Target: type II toxin-antitoxin system HicA family toxin from a Thermoleophilia bacterium.

Target sequence: MGPQLPSLTAKQLVKLLKRHGFETAGFDGSHQFLRHPDGRITTVPMHAGVTIKKGLMHEIMRQCGLTRDDLFRK

Starting minibinder sequence: MSARRIMRRMSRLYVEAQDNFEDLSVSELRRLLKEFKKLLKMIRKHSSVSRRMKEFYEQMYKQMKRLARDKERQ

The predicted pose of the binder on its target:
Amino acid sequence: MGPQLPSLTAKQLVKLLKRHGFETAGFDGSHQFLRHPDGRITTVPMHAGVTIKKGLMHEIMRQCGLTRDDLFRK
Amino acid sequence: MSARRIMRRMSRLYVEAQDNFEDLSVSELRRLLKEFKKLLKMIRKHSSVSRRMKEFYEQMYKQMKRLARDKERQ
Repeated sequence: MGPQLPSLTAKQLVKLLKRHGFETAGFDGSHQFLRHPDGRITTVPMHAGVTIKKGLMHEIMRQCGLTRDDLFRK
Repeated sequence: MSARRIMRRMSRLYVEAQDNFEDLSVSELRRLLKEFKKLLKMIRKHSSVSRRMKEFYEQMYKQMKRLARDKERQ
């Protein structure tokens, strides 16, 4: 059983989002935009080697409809 | 202002709203939303912007409205 809320890097989060049906949808500055076929969108700061801050992670999860259980799947 | 510059500005407004959601007040989010809507009105009329890209920014607008609403509930 993992920690209360595991820390993900930007690459790990993008991979998780792609597994949930999101596709890359352009890039602006340091941020990757992603879009789901149902219209949902999000943006991820792509800073190499840095984990996504907890507050931002929560917001991305809300925007994308992801749960904590989704973070523990491979 | 070119369509590309308008869209880049809109993306930056969305990034600001999402990345800084915890720290932004309701009034600050509403200010970002108001500027976004002004730019969105310009994109809606722009013949060089594809339907798919217009829909992308329409969805951003919907999600920015949701962010402002969520902040109000805090």

All structures and effects on binding were computed with a model, and none was measured.

## Mutant 1: Y14→H

Y14, in the binder's first helix, lay against target I41 and T43 and hydrogen-bonded to target Q63. With Y14→H, predicted affinity decreased relative to the starting design, which remained the baseline. Histidine only grazed target T43 and Q63, suggesting that the smaller ring could not span the surface covered by tyrosine.

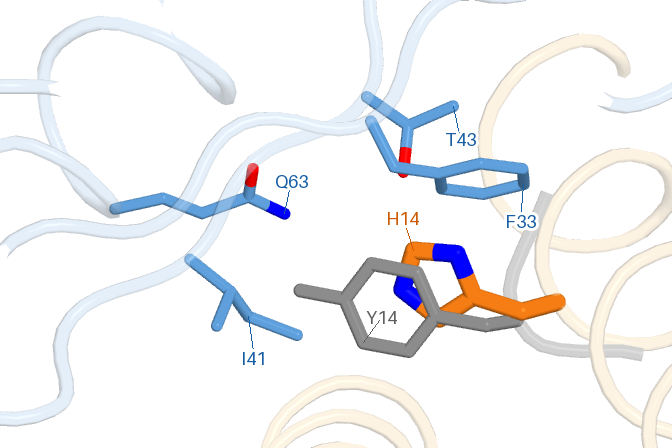
Y14→H beside target F33, I41, T43 and Q63, with the old side chain in gray, the new one in orange and target residues in blue. Throughout, dashed lines are the polar contacts of just the one model drawn; the description keeps to bonds found in a majority of the models.

## Mutant 2: R66→L and L67→V

In the binder's third helix, R66 brushed target R62 and L67 rested on target E59. When the binder carried R66→L and L67→V, its predicted affinity held steady, and neither mutation was kept. L66 remained at the edge of target R62, and V67 only skimmed target E59 and Q63. The packing given up apparently mattered little in this combination.

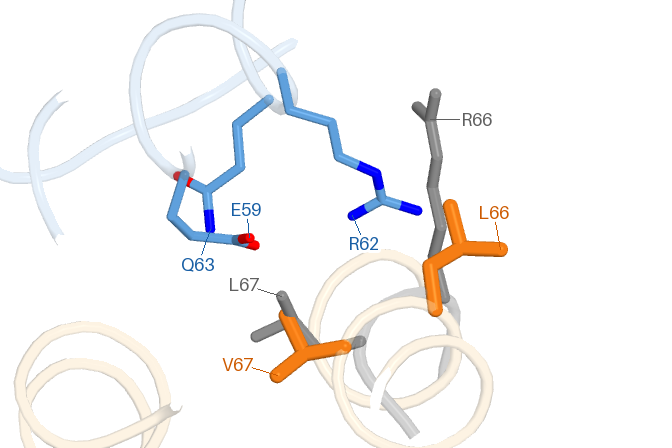
R66→L and L67→V near target E59, R62 and Q63.

## Mutant 3: E22→R and D70→M

Binder E22 made marginal contact with target G55, while binder D70 formed a salt bridge with target R62. Under E22→R and D70→M, modelled binding was worse. R22 stayed peripheral, and M70 lay against target R62 without pairing with its charge. The salt bridge from binder E55 to target R35 also disappeared. Lost charge pairing was a plausible cause, although neither mutation was tested alone.

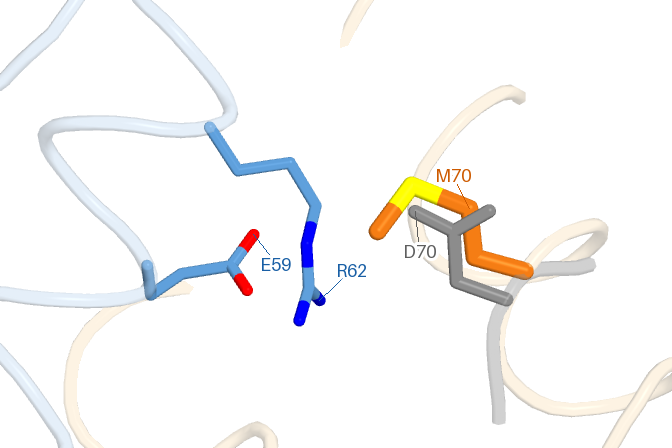
D70→M beside target E59 and R62.

## Mutant 4: L67→M

Binder L67 sat against E59 on a target helix. Following L67→M, the target was predicted to be bound better, and this mutant became the baseline. Methionine touched target E59 and Q63 only lightly, so the contacts did not explain the gain.

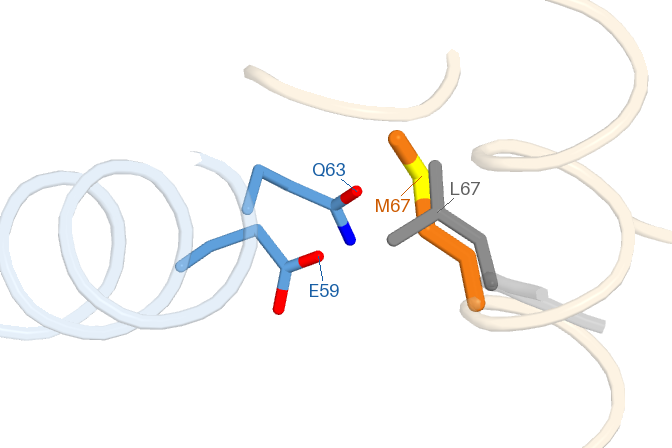
L67→M with target E59 and Q63.

## Mutant 5: Q18→S

In the new baseline, binder Q18 hydrogen-bonded to target T42 and the backbone of T43, and leaned on target L56. Q18→S decreased predicted affinity. Serine bonded to target Q63 instead, and the salt bridges from binder R8 and E55 to target D28 and R35, respectively, were lost. Serine was probably too short to reach the target strand as the glutamine amide had.

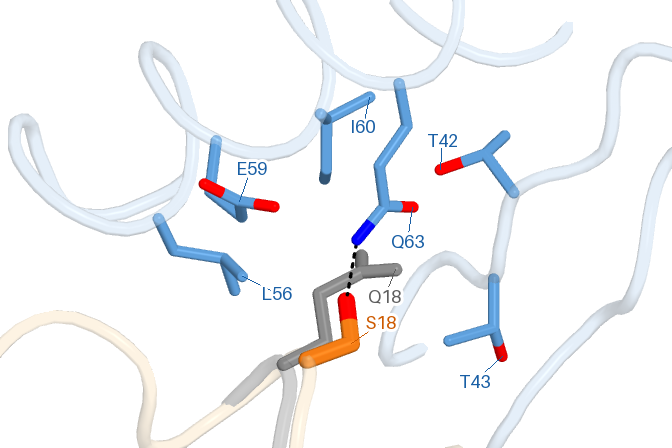
Q18→S among target T42, T43, L56 and Q63.

## Mutant 6: F56→L

F56, in the binder's third helix, nestled among target A25, F33, R35 and I41. When the binder carried F56→L, its computed affinity fell. Leucine retained contact with target R35 and I41 but no longer reached A25 or F33. This suggested that the patch needed the breadth of an aromatic ring as well as hydrophobicity.

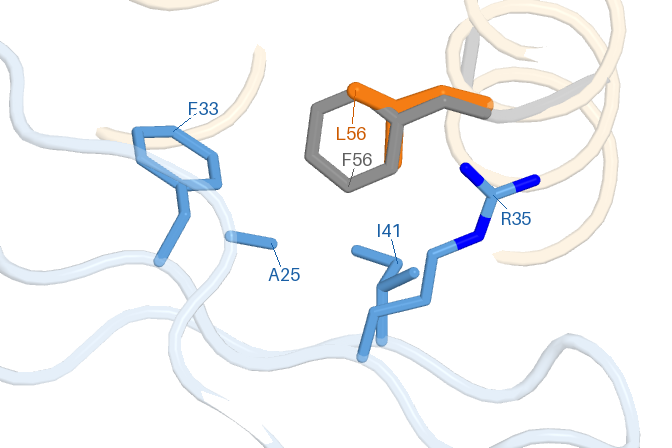
F56→L against target A25, F33, R35 and I41.

## Mutant 7: Y14→K and Q18→T

Binder Y14 covered target I41 and T43, and binder Q18 bonded to the same strand at T42 and T43. Under Y14→K and Q18→T, predicted binding was far worse. K14 hydrogen-bonded to target T43, while T18 touched target T43 and L56 without glutamine's hydrogen bonds. Removing both ring and amide likely loosened the hold on this strand, but their shares could not be separated.

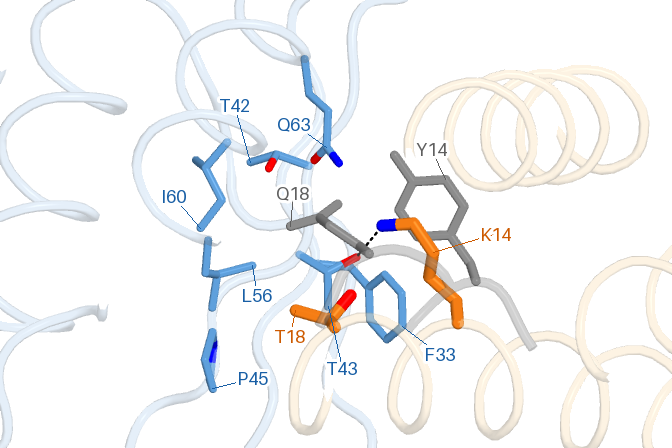
Y14→K and Q18→T near target F33, T42, T43 and L56.

## Mutant 8: V15→H

V15, in the binder's first helix, lay against the rings of target H31 and F33. Following V15→H, the target was predicted to be bound far more weakly than by the baseline. Histidine kept contact with target H31 and gained a hydrogen bond to T43, but lost F33. Binder S11 and Y14 also parted from target F33 and I41, respectively. The bulkier, more polar side chain appeared to disrupt the surrounding packing.

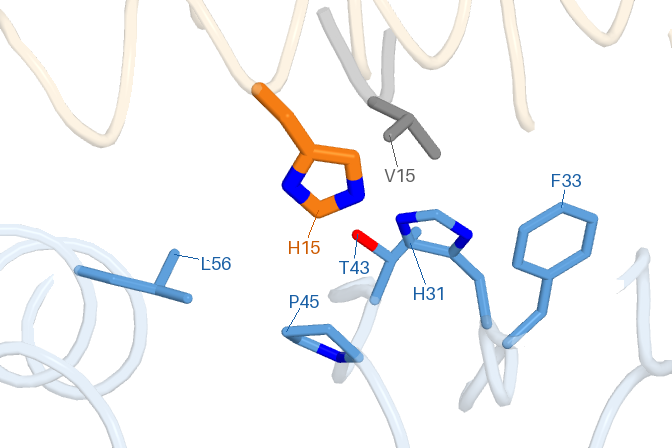
V15→H beside target H31, F33 and T43.

## Mutant 9: Y14→T

The ring of binder Y14 rested on target I41 and T43. With Y14→T, predicted affinity decreased sharply. Threonine contacted target F33 instead, and binder R52 and E55 lost their interactions with target R35. As with histidine and lysine, the replacement seemed unable to reproduce tyrosine's broad coverage of the strand.

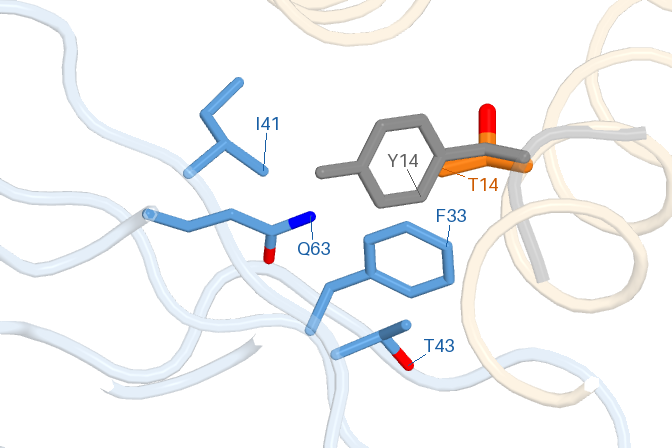
Y14→T with target F33, I41, T43 and Q63.

## Mutant 10: D19→E and R66→Q

Binder D19 lay against target H31 and hydrogen-bonded to it, while binder R66 abutted the like-charged target R62. When the binder carried D19→E and R66→Q, its modelled affinity fell. E19 kept the hydrogen bond without the packing, and Q66 made no persistent target contact. Any relief of charge repulsion was apparently insufficient, and the decline could not be assigned to either mutation.

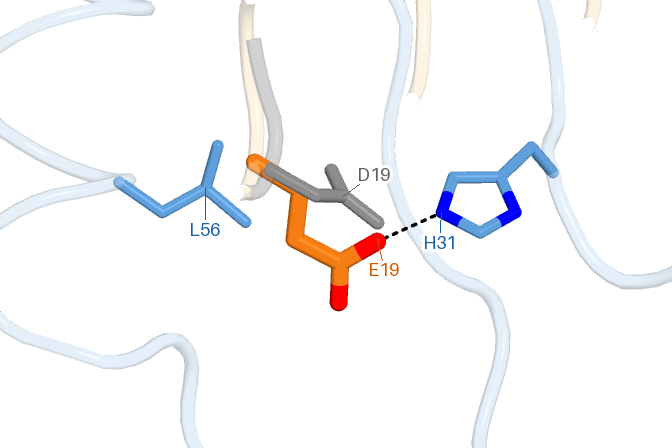
D19→E near target H31 and L56.

## Mutant 11: R8→K

R8, early in the binder's first helix, formed a salt bridge with target D28. Under R8→K, predicted binding was essentially unaffected, and the baseline kept arginine. Lysine formed the same bridge, suggesting that either positive side chain could serve here.

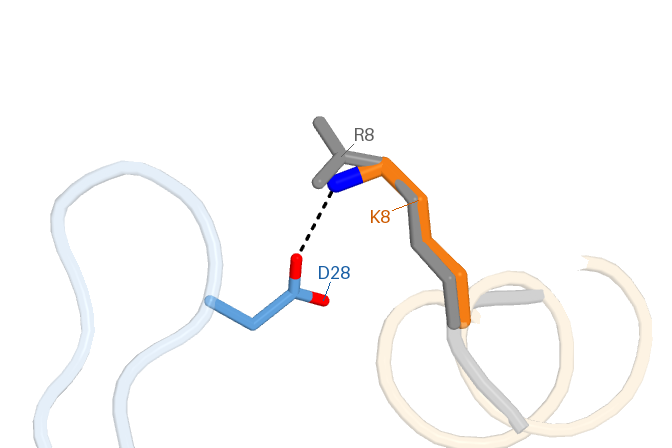
R8→K beside target D28.

## Mutant 12: F21→E

Binder F21 made only glancing contact with target E59. Following F21→E, the target was predicted to be bound about as well as by the baseline, which was retained. E21 placed a negative charge near target E59, and binder R8 lost its bridge to target D28. Tolerance of both changes suggested that these contacts were peripheral.

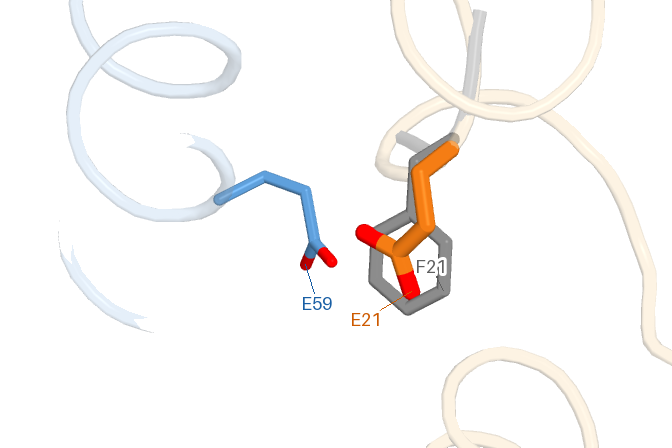
F21→E beside target E59.

## Mutant 13: Q18→A

Binder Q18 linked target T42 and the T43 backbone through hydrogen bonds and touched target L56. With Q18→A, computed affinity decreased greatly. Alanine only brushed the target, and nearby binder residues R8, S11 and Y14 also lost contacts. Together with the serine result, this pointed to a need for both the reach and the hydrogen bonding of glutamine.

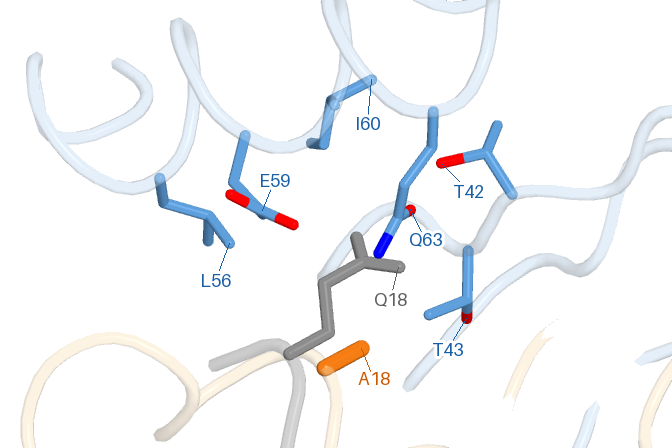
Q18→A among target T42, T43, L56, E59 and Q63.

## Mutant 14: D19→T

Binder D19 engaged target H31 through a hydrogen bond and close packing. When the binder carried D19→T, its predicted affinity fell steeply. Threonine scarcely reached target H31 and L56, and neighboring binder Q18 lost its bond to the target T43 backbone. A carboxylate able to engage the histidine may have helped to position this part of the helix.

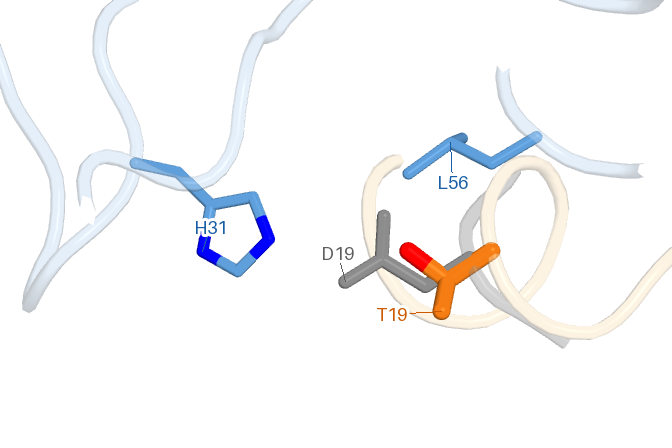
D19→T near target H31 and L56.

## Mutant 15: Y14→V and R52→N

Binder Y14 lay over target I41 and T43. Binder R52 rested against target R35 despite their like charges and made a backbone hydrogen bond with it. Under Y14→V and R52→N, modelled binding was far worse. V14 contacted target F33 instead, N52 only grazed target R35, and binder M60 lost contact with target I41. The result resembled the other tyrosine replacements, although R52→N may also have contributed.

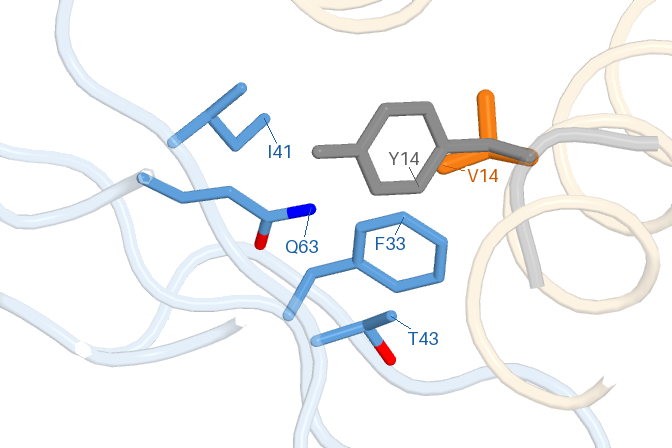
Y14→V with target F33, I41, T43 and Q63.

## Mutant 16: E22→D and M67→A

Binder E22 lightly touched target G55, as binder M67 did target E59 and Q63. Following E22→D and M67→A, the target was predicted to be bound less well. D22 and A67 still skimmed target G55 and E59, respectively, but binder Q63 no longer lay against target I41. Shortening residue 67 may have altered the seating of the third helix, but its effect was not isolated.

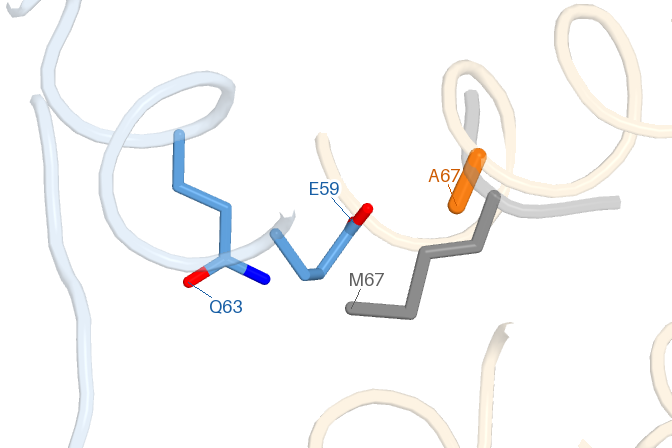
M67→A beside target E59 and Q63.

## Mutant 17: S11→Q and R66→V

Binder S11 contacted target D28 and F33, and binder R66 lay alongside target R62. With S11→Q and R66→V, predicted affinity roughly matched the baseline, and neither mutation was kept. Q11 retained target F33 but not D28, while V66 had no lasting target contact. The lost contacts may have been minor, or offset by reduced repulsion from target R62.

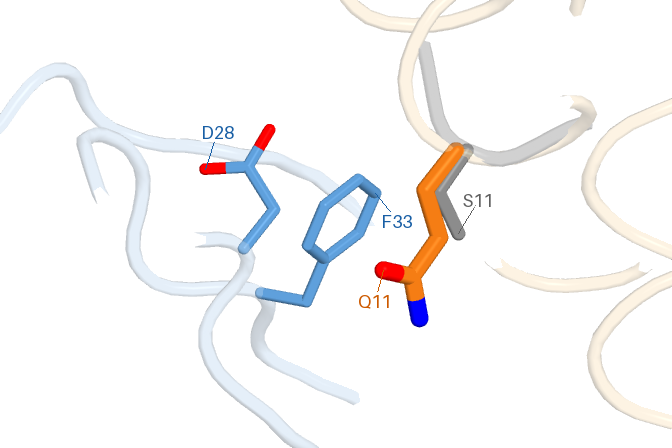
S11→Q near target D28 and F33.

## Mutant 18: S11→N and V15→I

A helical turn apart on the binder, S11 touched target D28 and F33, and V15 touched target H31 and F33. When the binder carried S11→N and V15→I, its predicted affinity rose, and this mutant became the baseline. N11 preserved serine's contacts and added a hydrogen bond to target D28, although binder R8 lost its bridge to that residue. I15 stayed against both target rings. The new bond, fuller hydrophobic packing or both could have accounted for the gain.

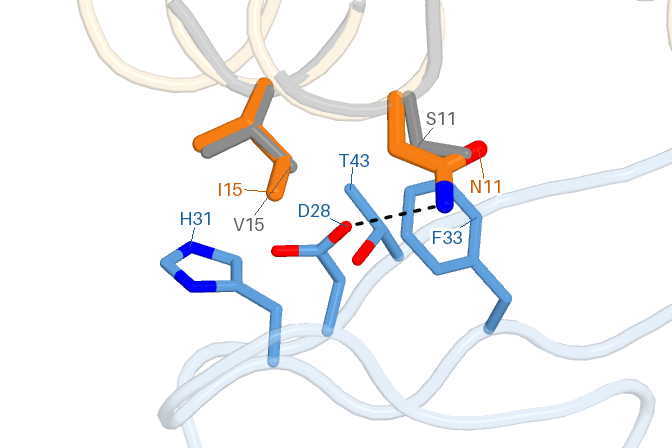
S11→N and V15→I with target D28, H31, F33 and T43.

## Mutant 19: D19→E

Binder D19 still lay against target H31 and hydrogen-bonded to it. Under D19→E alone, predicted binding was essentially unchanged, and aspartate was retained. Glutamate preserved the hydrogen bond but not the packing, and binder Q18 lost its bond to the target T43 backbone. Since threonine had also cost that backbone bond, albeit in an earlier baseline, the bond to target H31 seemed the likelier reason that glutamate was tolerated.

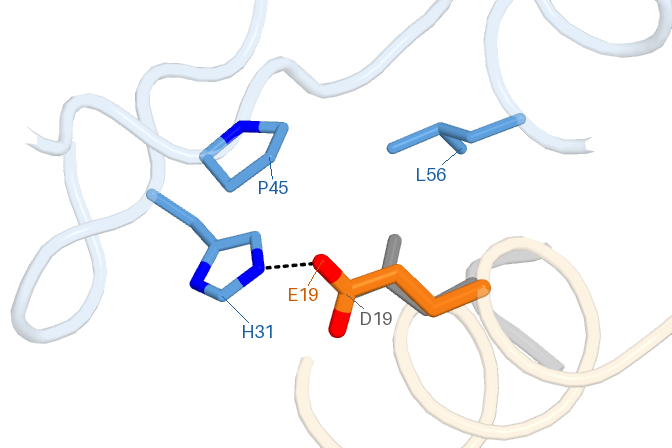
D19→E beside target H31, P45 and L56.

## Final design and interface preferences

The best design was mutant 18, which carried S11→N, V15→I and L67→M. It was predicted to bind far better than the starting design, and its interface was modelled with confidence.

Final sequence: MSARRIMRRMNRLYIEAQDNFEDLSVSELRRLLKEFKKLLKMIRKHSSVSRRMKEFYEQMYKQMKRMARDKERQ

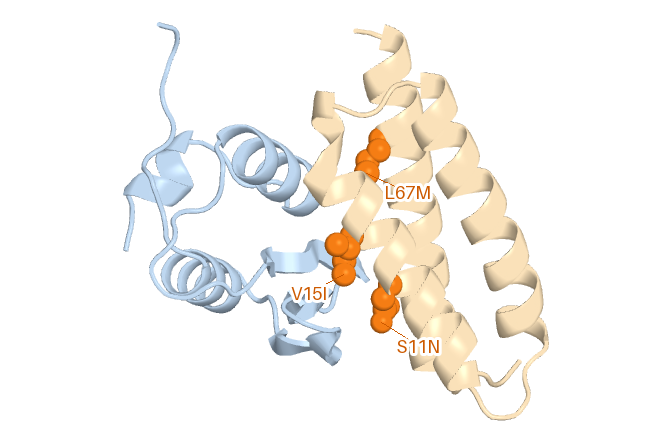
The final complex, with the target in pale blue, the binder in pale orange and side chains that differ from the start as orange spheres.

The predictions favored a first helix closely fitted to the target's strands. Binder position 14 preferred tyrosine over target I41 and T43, and position 15 a branched aliphatic residue against target H31 and F33. Position 18 preferred glutamine bonded to target T42 and the T43 backbone, and position 19 an acidic residue bonded to target H31. Asparagine at 11, bonded to target D28, was favored together with isoleucine at 15.

In the third helix, the predictions favored phenylalanine at 56 across target A25, F33, R35 and I41, and methionine over leucine at 67. Binder Q59, M60 and Q63 also surrounded target I41 but were not varied. Binder E55 and D70 paired with target R35 and R62, respectively, although their individual contributions were not established. Binder positions 8 and 21 tolerated the replacements tried, as did position 66 in some combinations.

The predictions disfavored removing the large rings at binder positions 14 and 56, shortening glutamine 18, and placing histidine at 15 or threonine at 19. At positions 14, 15 and 18, a new hydrogen bond did not rescue predicted binding once the original fit was lost.